# Side-chain swaps in a nanobody against a DUF86 domain-containing protein

The target is a DUF86 domain-containing protein: MRRDIKLYVNDILDAILAIEKFVEGMNFEKFKRDDKTSSAVIRKFEIIGEATKHIPDEIRQKYPNIPWKEMAGFRDKLIHFYFGIKYELVWNTIKIELPELKNKIEKVLKELGGE

The starting nanobody, numbered sequentially rather than by an antibody scheme: QVQLQESGGGLVQPGSSLRLSCAASGFTFSSYSMHWVRQAPGKGPEWVSIISPKGSFTNYATSVKGRFSISRDNPSKTLYLQMNSLRPEDSAVYYCARPRRYLSLLIDVDPDSLYRGQGTQVTVSS

A model of the two together, with the target as the first chain:
């Protein structure tokens, strides 16, 4: 159980790091036009959502500043955007919220590793 | 409760400028990204711009990039949209909007995921 939780949290971190690597050196206009990269980024957000679904409430309550519910719903929200997929909104998440989320997930991994 | 009140709209000619303001209350303004969304008659809502909580990152819809500038003043809890070189297609009700959840991810930017005010009308016609 605890080892499985570490694996899911690590899957979240690995997906975040992959997104950062995928968009490295890009500006928004290049991202918007690059269907391969934007599709890969969206897939990584889906992976974050699936891994988050396996994080038990006990852990979620220890880290209330991490938006677990929203992360778990990434795939469903991206598919059902009223405006259609807006590359601006994906890009804004990468630039505004992802760096902070990365730091918080790294903290969770470190604290789980200190078992 | 979250309250957002937009002002500064009006009737102007093409090429004119307007500055929209939004007074925020009922939440910790400096902790949230803020958005402008607009809606023309008979059309769905269109996202216009975002600004990060501290103002260090901004982004714009392609249709307004280079003409509009979003800013915020956290001490006065006020969001701004400077609109330059206005076009008839910019005519809409403009809404100031906040994500519903603290530290929310991008997914909260559709109209049902945002708190918004009553809007301010911008009309650009000759």
């Amino acid at each position: 159980m605890r080892r499985d939780i570490k694996l899911y949290v690590n899957d979240i971190l690995d997906a975040i790091l992959a997104i950062e690597k995928f968009v490295e050196g890009m500006n928004f206009e290049k991202f918007k036009r690059d269907d391969k990269t934007s599709s890969a980024v969206i897939r990584k957000f889906e992976i974050i959502g699936e891994a988050t679904k396996h994080i038990p409430d006990e852990i979620r309550q220890k880290y209330p500043n991490i938006p677990w519910k929203e992360m778990a719903g990434f795939r469903d929200k991206l598919i059902h955007f009223y405006f259609g997929i807006k590359y601006e909104l994906v890009w804004n998440t990468i630039k505004i919220e992802l760096p902070e989320l990365k730091n918080k997930i790294e903290k969770v991994l470190k604290e789980l590793g200190g078992e | 409760q979250v309250q957002l009140q937009e002002s500064g709209g009006g009737l102007v000619q093409p090429g004119s400028s307007l500055r929209l303001s939004c007074a925020a209350s009922g939440f910790t303004f400096s902790s949230y990204s803020m958005h402008w969304v607009r809606q023309a008659p008979g059309k769905g809502p269109e996202w216009v711009s975002i600004i990060s909580p501290k103002g260090s990152f901004t982004n714009y819809a392609t249709s307004v990039k280079g003409r509009f500038s979003i800013s915020r003043d956290n001490p006065s809890k006020t969001l701004y949209l400077q609109m330059n070189s206005l076009r008839p297609e910019d005519s809409a009700v403009y809404y100031c909007a906040r994500p519903r959840r603290y530290l929310s991810l991008l997914i909260d930017v559709d109209p049902d995921s945002l708190y918004r005010g009553q809007g301010t009308q911008v009309t650009v016609s000759s």

Every structure and binding outcome here is a computed prediction, and none has been checked by experiment.

## 1. L105R

With L105R in place, the binder is predicted to bind the target worse. The swap replaces a hydrophobic leucine in the binder's CDR3 loop with a long, positively charged arginine. Neither design can be placed reliably on the target, so contacts cannot explain the difference. The starting design remains the parent, the best design so far and the basis of the next variant.

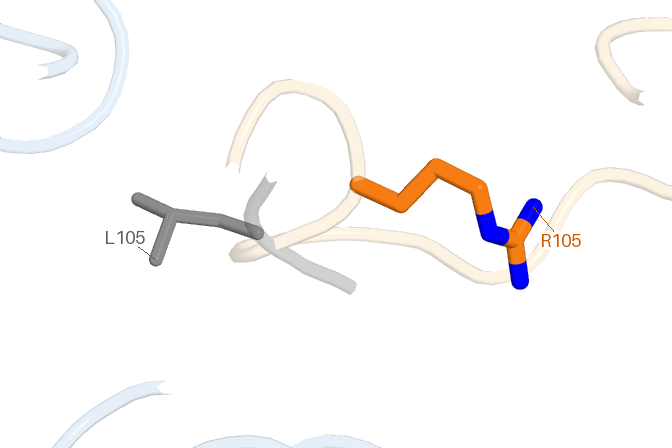
Binder swap L105R, with the old binder laid onto the new pose, the old side chain gray and the new one orange; target residues, blue in close-ups, are too distant to appear here. Each close-up shows one of several predicted models, with close polar atoms joined by dashes; the text goes by what most predictions agree on, which may be fewer bonds.

## 2. N59S, R101H, L105R and L106Y

The binder is altered by N59S in CDR2 and by R101H, L105R and L106Y in CDR3. Its predicted grip on the target is thereby loosened. Two adjacent leucines become larger, more polar residues, a positive charge moves along CDR3, and position 59 is shortened. The binding mode is still uncertain, and no single swap can be blamed. All four are dropped.

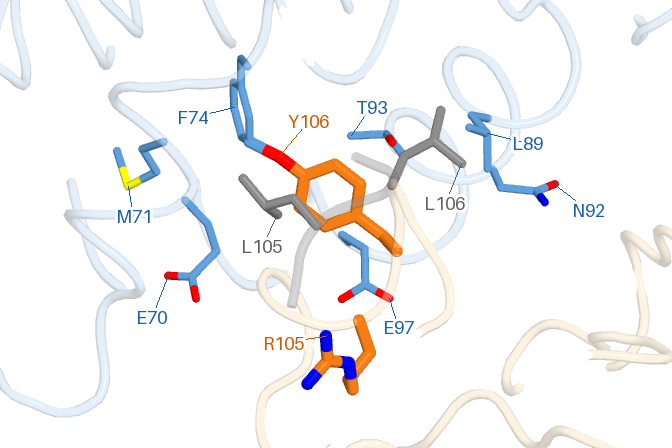
Binder swaps L106Y and L105R, with target E70, M71, F74, L89, N92, T93 and E97.

## 3. R101Y

Were the binder to take on R101Y, the expected result would be a loss of binding. CDR3 trades a flexible, positive side chain for a neutral aromatic one. Without a trustworthy arrangement of the complex, we cannot say which property matters. The parent keeps R101.

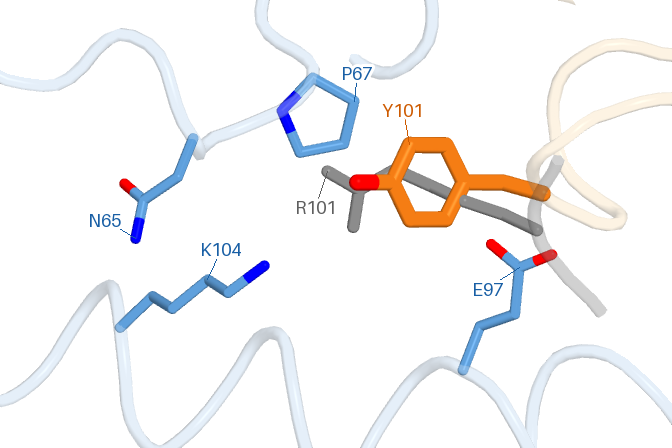
Binder swap R101Y, with the old binder laid onto the new pose beside target N65, P67, E97 and K104.

## 4. L105H

With L105H in place, the binder is modelled as binding less well. Histidine and arginine, both more polar than leucine, have now each fared worse at this CDR3 position. That suggests a preference for a hydrophobic side chain, although there are no dependable contacts to support the inference. L105 stays.

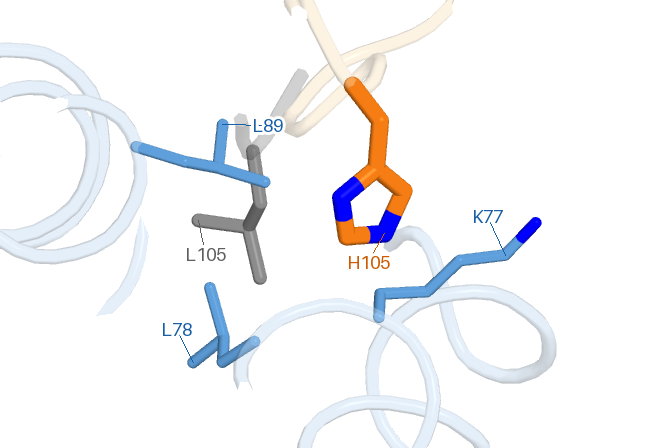
Binder swap L105H, with the old binder overlaid on the new pose near target K77, L78 and L89.

## 5. N59S and I107W

The binder is altered by N59S in CDR2 and I107W in CDR3. Its computed hold on the target weakens. One swap shortens a polar side chain and the other adds a bulky ring. Their effects cannot be separated, and the binder's placement remains unresolved. Neither is kept.

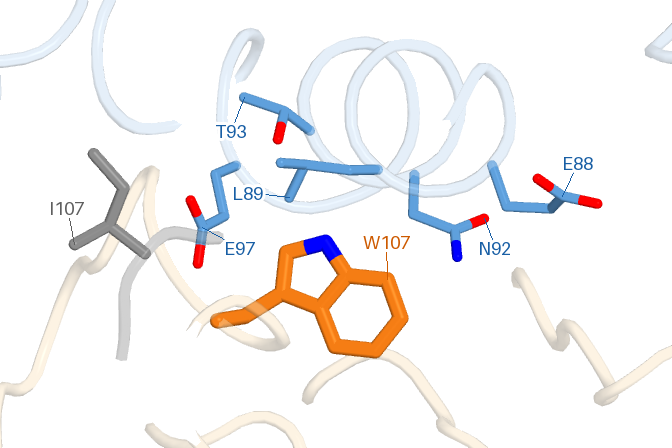
Binder swap I107W, with the old binder laid onto the new pose beside target E88, L89, N92, T93 and E97.

## 6. S52D, P53G, Y102F and S104D

Were the binder to take on S52D and P53G in CDR2, along with Y102F and S104D in CDR3, the predicted result would be weaker binding. The set adds two negative charges, removes tyrosine's hydroxyl and replaces rigid proline with flexible glycine. No reliable complex emerges to explain the outcome, and the parent is unchanged.

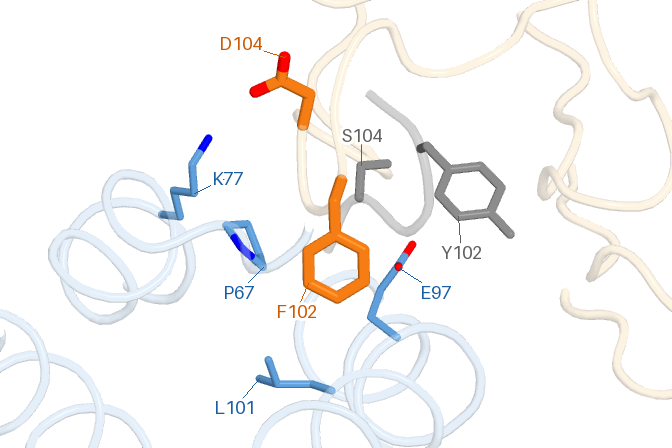
Binder swaps Y102F and S104D, with the old binder overlaid on the new pose near target P67, K77, E97 and L101.

## 7. S52N and S104K

With S52N and S104K in place, the binder is expected to bind worse. Two small serines give way to a neutral amide in CDR2 and a long, positive side chain in CDR3. Their partners on the target cannot be identified with confidence, so the cause stays open. The parent keeps both serines.

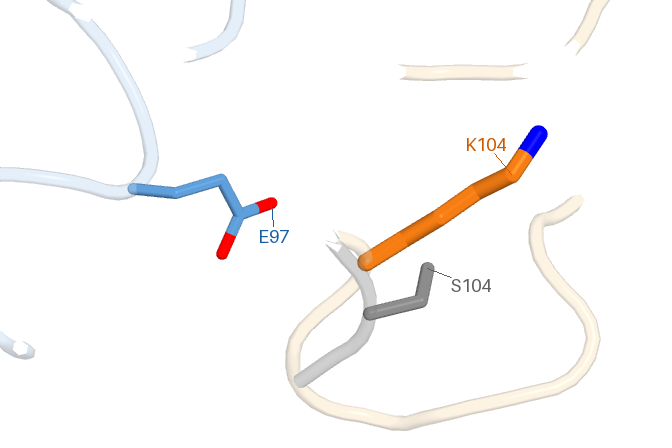
Binder swap S104K, with target E97.

## 8. R101D, L103K, S104I and L106Y

The binder is altered by R101D, L103K, S104I and L106Y. Its predicted grip loosens. These swaps rearrange the charged and hydrophobic residues along CDR3, including a charge reversal at position 101. The geometry is again too uncertain to interpret, and the starting design is still the parent.

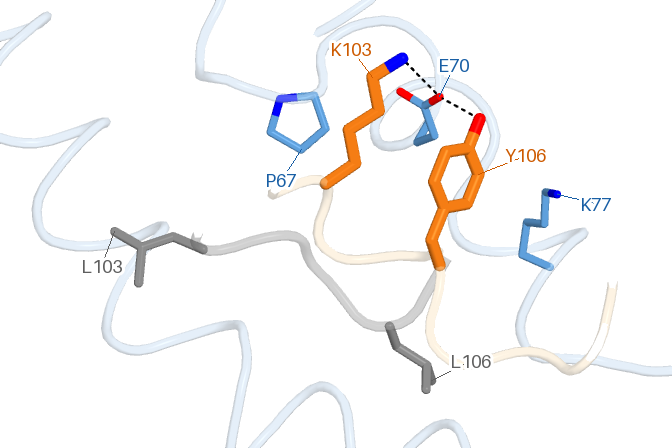
Binder swaps L106Y and L103K, with the old binder laid onto the new pose beside target P67, E70 and K77.

## 9. S52D

Were the binder to take on S52D alone, the result would be a large improvement in predicted binding. Where the parent has no settled placement, this variant has a credible one, with D52 in CDR2 resting against target I96.

Contact between an aspartate and a hydrophobic isoleucine hardly explains so large a gain. The aspartate may instead favor a useful loop shape. The same swap appears in variant 6, which shows how a helpful change can be masked by its companions. This variant becomes the parent.

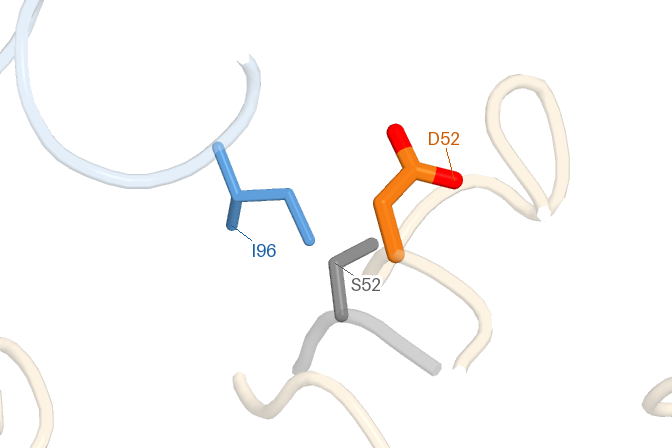
Binder swap S52D, with target I96.

## 10. P53K

With P53K in place, the binder is predicted to bind better. P53 in CDR2 has no lasting contact with the target, whereas K53 forms a salt bridge with target E100. Lysine's reach and positive charge suit this acidic partner and probably account for the gain.

CDR3 adjusts too. Binder L103 shifts from target E100 to target L101, and binder S104 and L105 lose their backbone hydrogen bonds to target E97. The new parent carries D52 and K53.

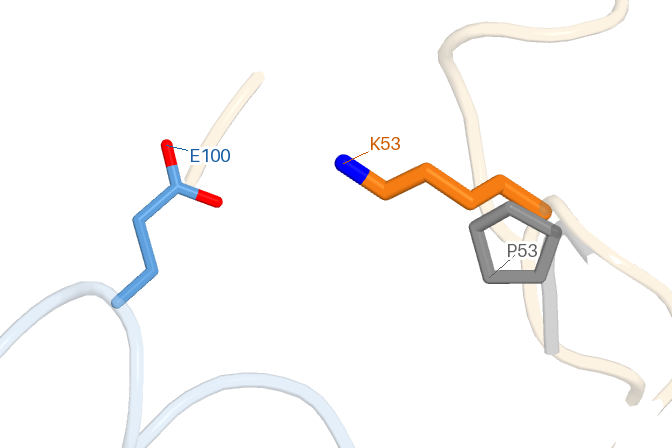
Binder swap P53K, with target E100.

## 11. S104K

The binder is altered by S104K, this time alone. Its modelled grip is greatly loosened. In CDR3, S104 only grazes target E70 and E97, and the lysine keeps just a faint contact with E97, forming no salt bridge. Nearby acidic residues therefore do not guarantee that a positive charge helps. These small contact changes leave the size of the loss unexplained, and the swap is dropped.

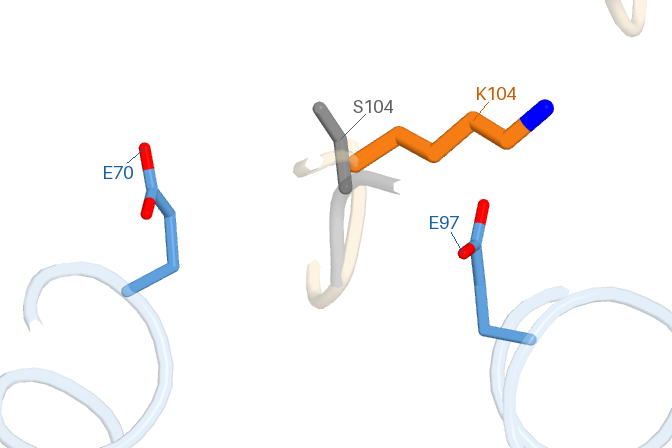
Binder swap S104K, with target E70 and E97.

## 12. S104N

Were the binder to take on S104N, the computed result would be a loss of binding, though a smaller one than with lysine. Asparagine likewise brushes target E97 and gives up serine's light contact with E70. Both replacements are larger than serine, so this part of the parent's loop may have little room. S104 stays.

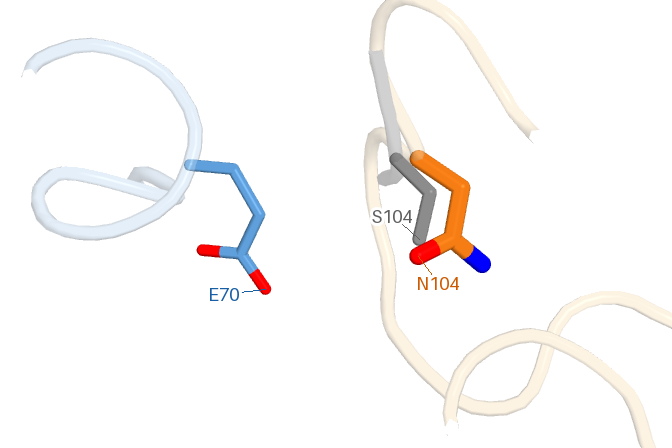
Binder swap S104N, with target E70.

## 13. N59I, Y102L, L105N and L106S

With N59I in CDR2 and Y102L, L105N and L106S in CDR3, the binder is predicted to bind far worse. It also loses its well-defined position on the target.

In the parent, N59 hydrogen-bonds to target N92, and Y102 lies against target E100. Binder L105 sits against target P67, F74, T93 and E97, while binder L106 nestles among target F74, K77, L78 and V90. Small polar residues would cover this largely hydrophobic patch poorly, and isoleucine's side chain cannot make the hydrogen bond. Any of these changes could contribute, and none is kept.

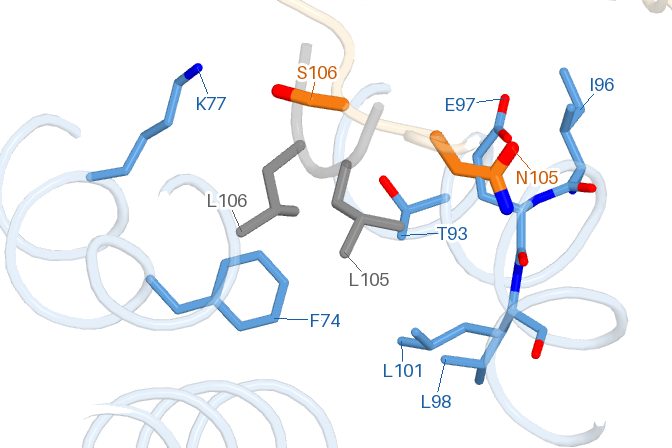
Binder swaps L105N and L106S, with the variant laid onto the parent's pose beside target F74, K77, T93, I96, E97, L98 and L101.

## 14. L106T

The binder is altered by L106T. Its predicted hold weakens sharply. The CDR3 leucine fits against target F74, K77, L78 and V90, with backbone hydrogen bonds to K77 and T93. Threonine merely skims target K77 and E97, probably because it is too short and polar to fill the same space.

Binder D108 also loses its salt bridge to target K86 and its contact with target L89. New contacts from binder N59, R101 and L103 do not compensate. This single swap isolates the importance of L106, which the parent retains.

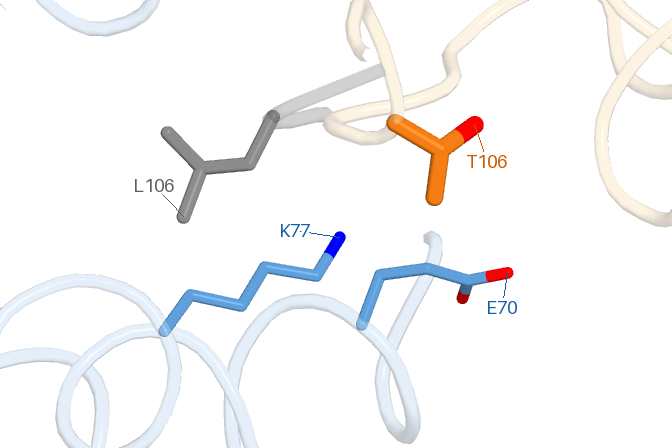
Binder swap L106T, with the old binder overlaid on the new pose near target E70 and K77.

## 15. Y102E, S104N, I107G and P111G

Were the binder to take on Y102E, S104N, I107G and P111G, all in CDR3, the expected result would be an improvement in binding. The swapped residues' own contacts do not explain it. Y102 leans on target E100, whereas E102 puts a like charge near it, which is normally unfavorable. Binder position 104 grazes target T93 and E97 instead of E70 and E97. Position 107 still only brushes target K77 and L89, and position 111 has no steady partner before or after.

Elsewhere, binder L103, L106 and D108 gain contact with target E100, T93 and K86, respectively, while binder L105 loses contact with T93. Perhaps the glycines let the loop settle differently, but no swap can be credited alone. All four enter the parent, including S104N, which is unfavorable by itself.

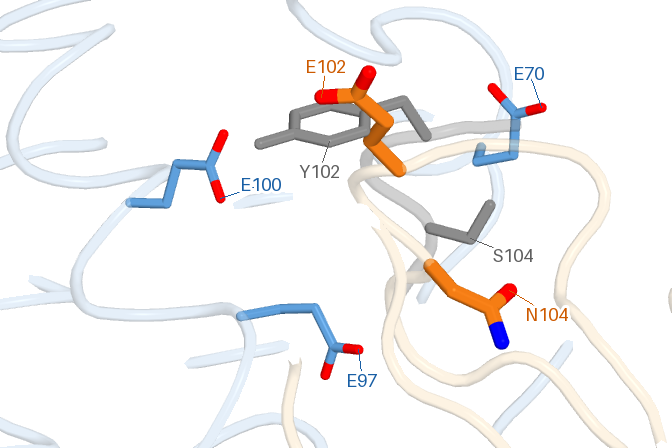
Binder swaps S104N and Y102E, with target E70, E97 and E100.

## 16. S33Q and D110L

With S33Q in CDR1 and D110L in CDR3, the binder is predicted to bind better. S33 scarcely reaches target I96 and E97, whereas the longer Q33 hydrogen-bonds to E97. D110 lightly touches target K86, and L110 has no consistent contact.

Binder L105 regains contact with target T93 and forms backbone hydrogen bonds to T93 and E97. Meanwhile, binder L103 leaves target L101, and binder L106 loses its packing and hydrogen bond with target K77. Glutamine offers the more direct explanation, but the swaps are not tested separately. Both are kept.

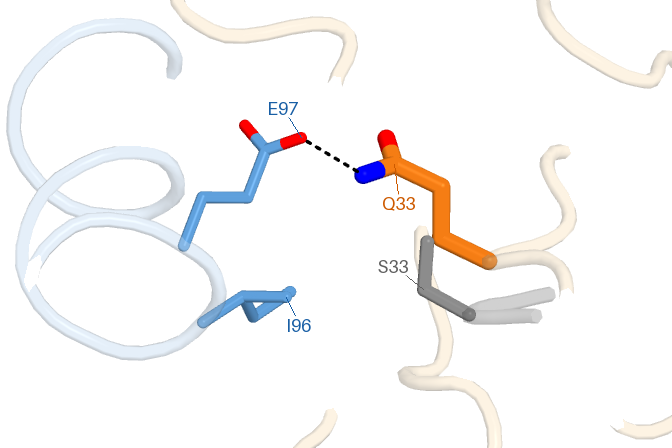
Binder swap S33Q, with target I96 and E97.

## What this target wants from a binder

Variant 16 is the best design overall, with far better predicted binding than the start and a confidently modelled interface. It carries S33Q, S52D, P53K, Y102E, S104N, I107G, D110L and P111G.

Its sequence is: QVQLQESGGGLVQPGSSLRLSCAASGFTFSSYQMHWVRQAPGKGPEWVSIIDKKGSFTNYATSVKGRFSISRDNPSKTLYLQMNSLRPEDSAVYYCARPRRELNLLGDVLGDSLYRGQGTQVTVSS

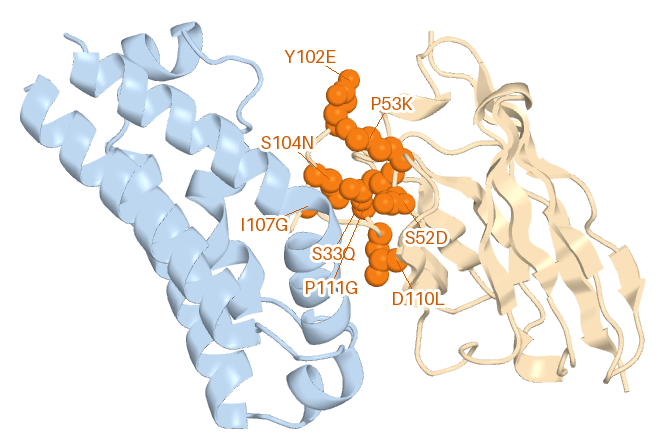
The whole final complex, with the target pale blue, the binder pale orange and the side chains that differ from the start as orange spheres.

The predictions favor a hydrophobic CDR3 against a mostly helical site. Binder L105 and L106 cover a patch that includes target F45, P67, M71, F74, L78, L89 and V90, with binder R101 and L103 also meeting P67. Binder I50 and F57 lie against target N92 and I96, and framework W47 meets target I85 and E88.

Around this core, they favor aspartate at binder position 52 and lysine at 53, each supported by a single swap, with the lysine reaching target E100. Amide side chains at binder 33 and 59 hydrogen-bond to target E97 and N92, and binder K65 pairs with target E29, though their separate contributions are untested.

The predictions argue against arginine or histidine at binder position 105, a small polar residue at 106, and lysine at 104. Asparagine at 104 is best treated as tolerated alongside the other CDR3 swaps, since alone it weakens predicted binding.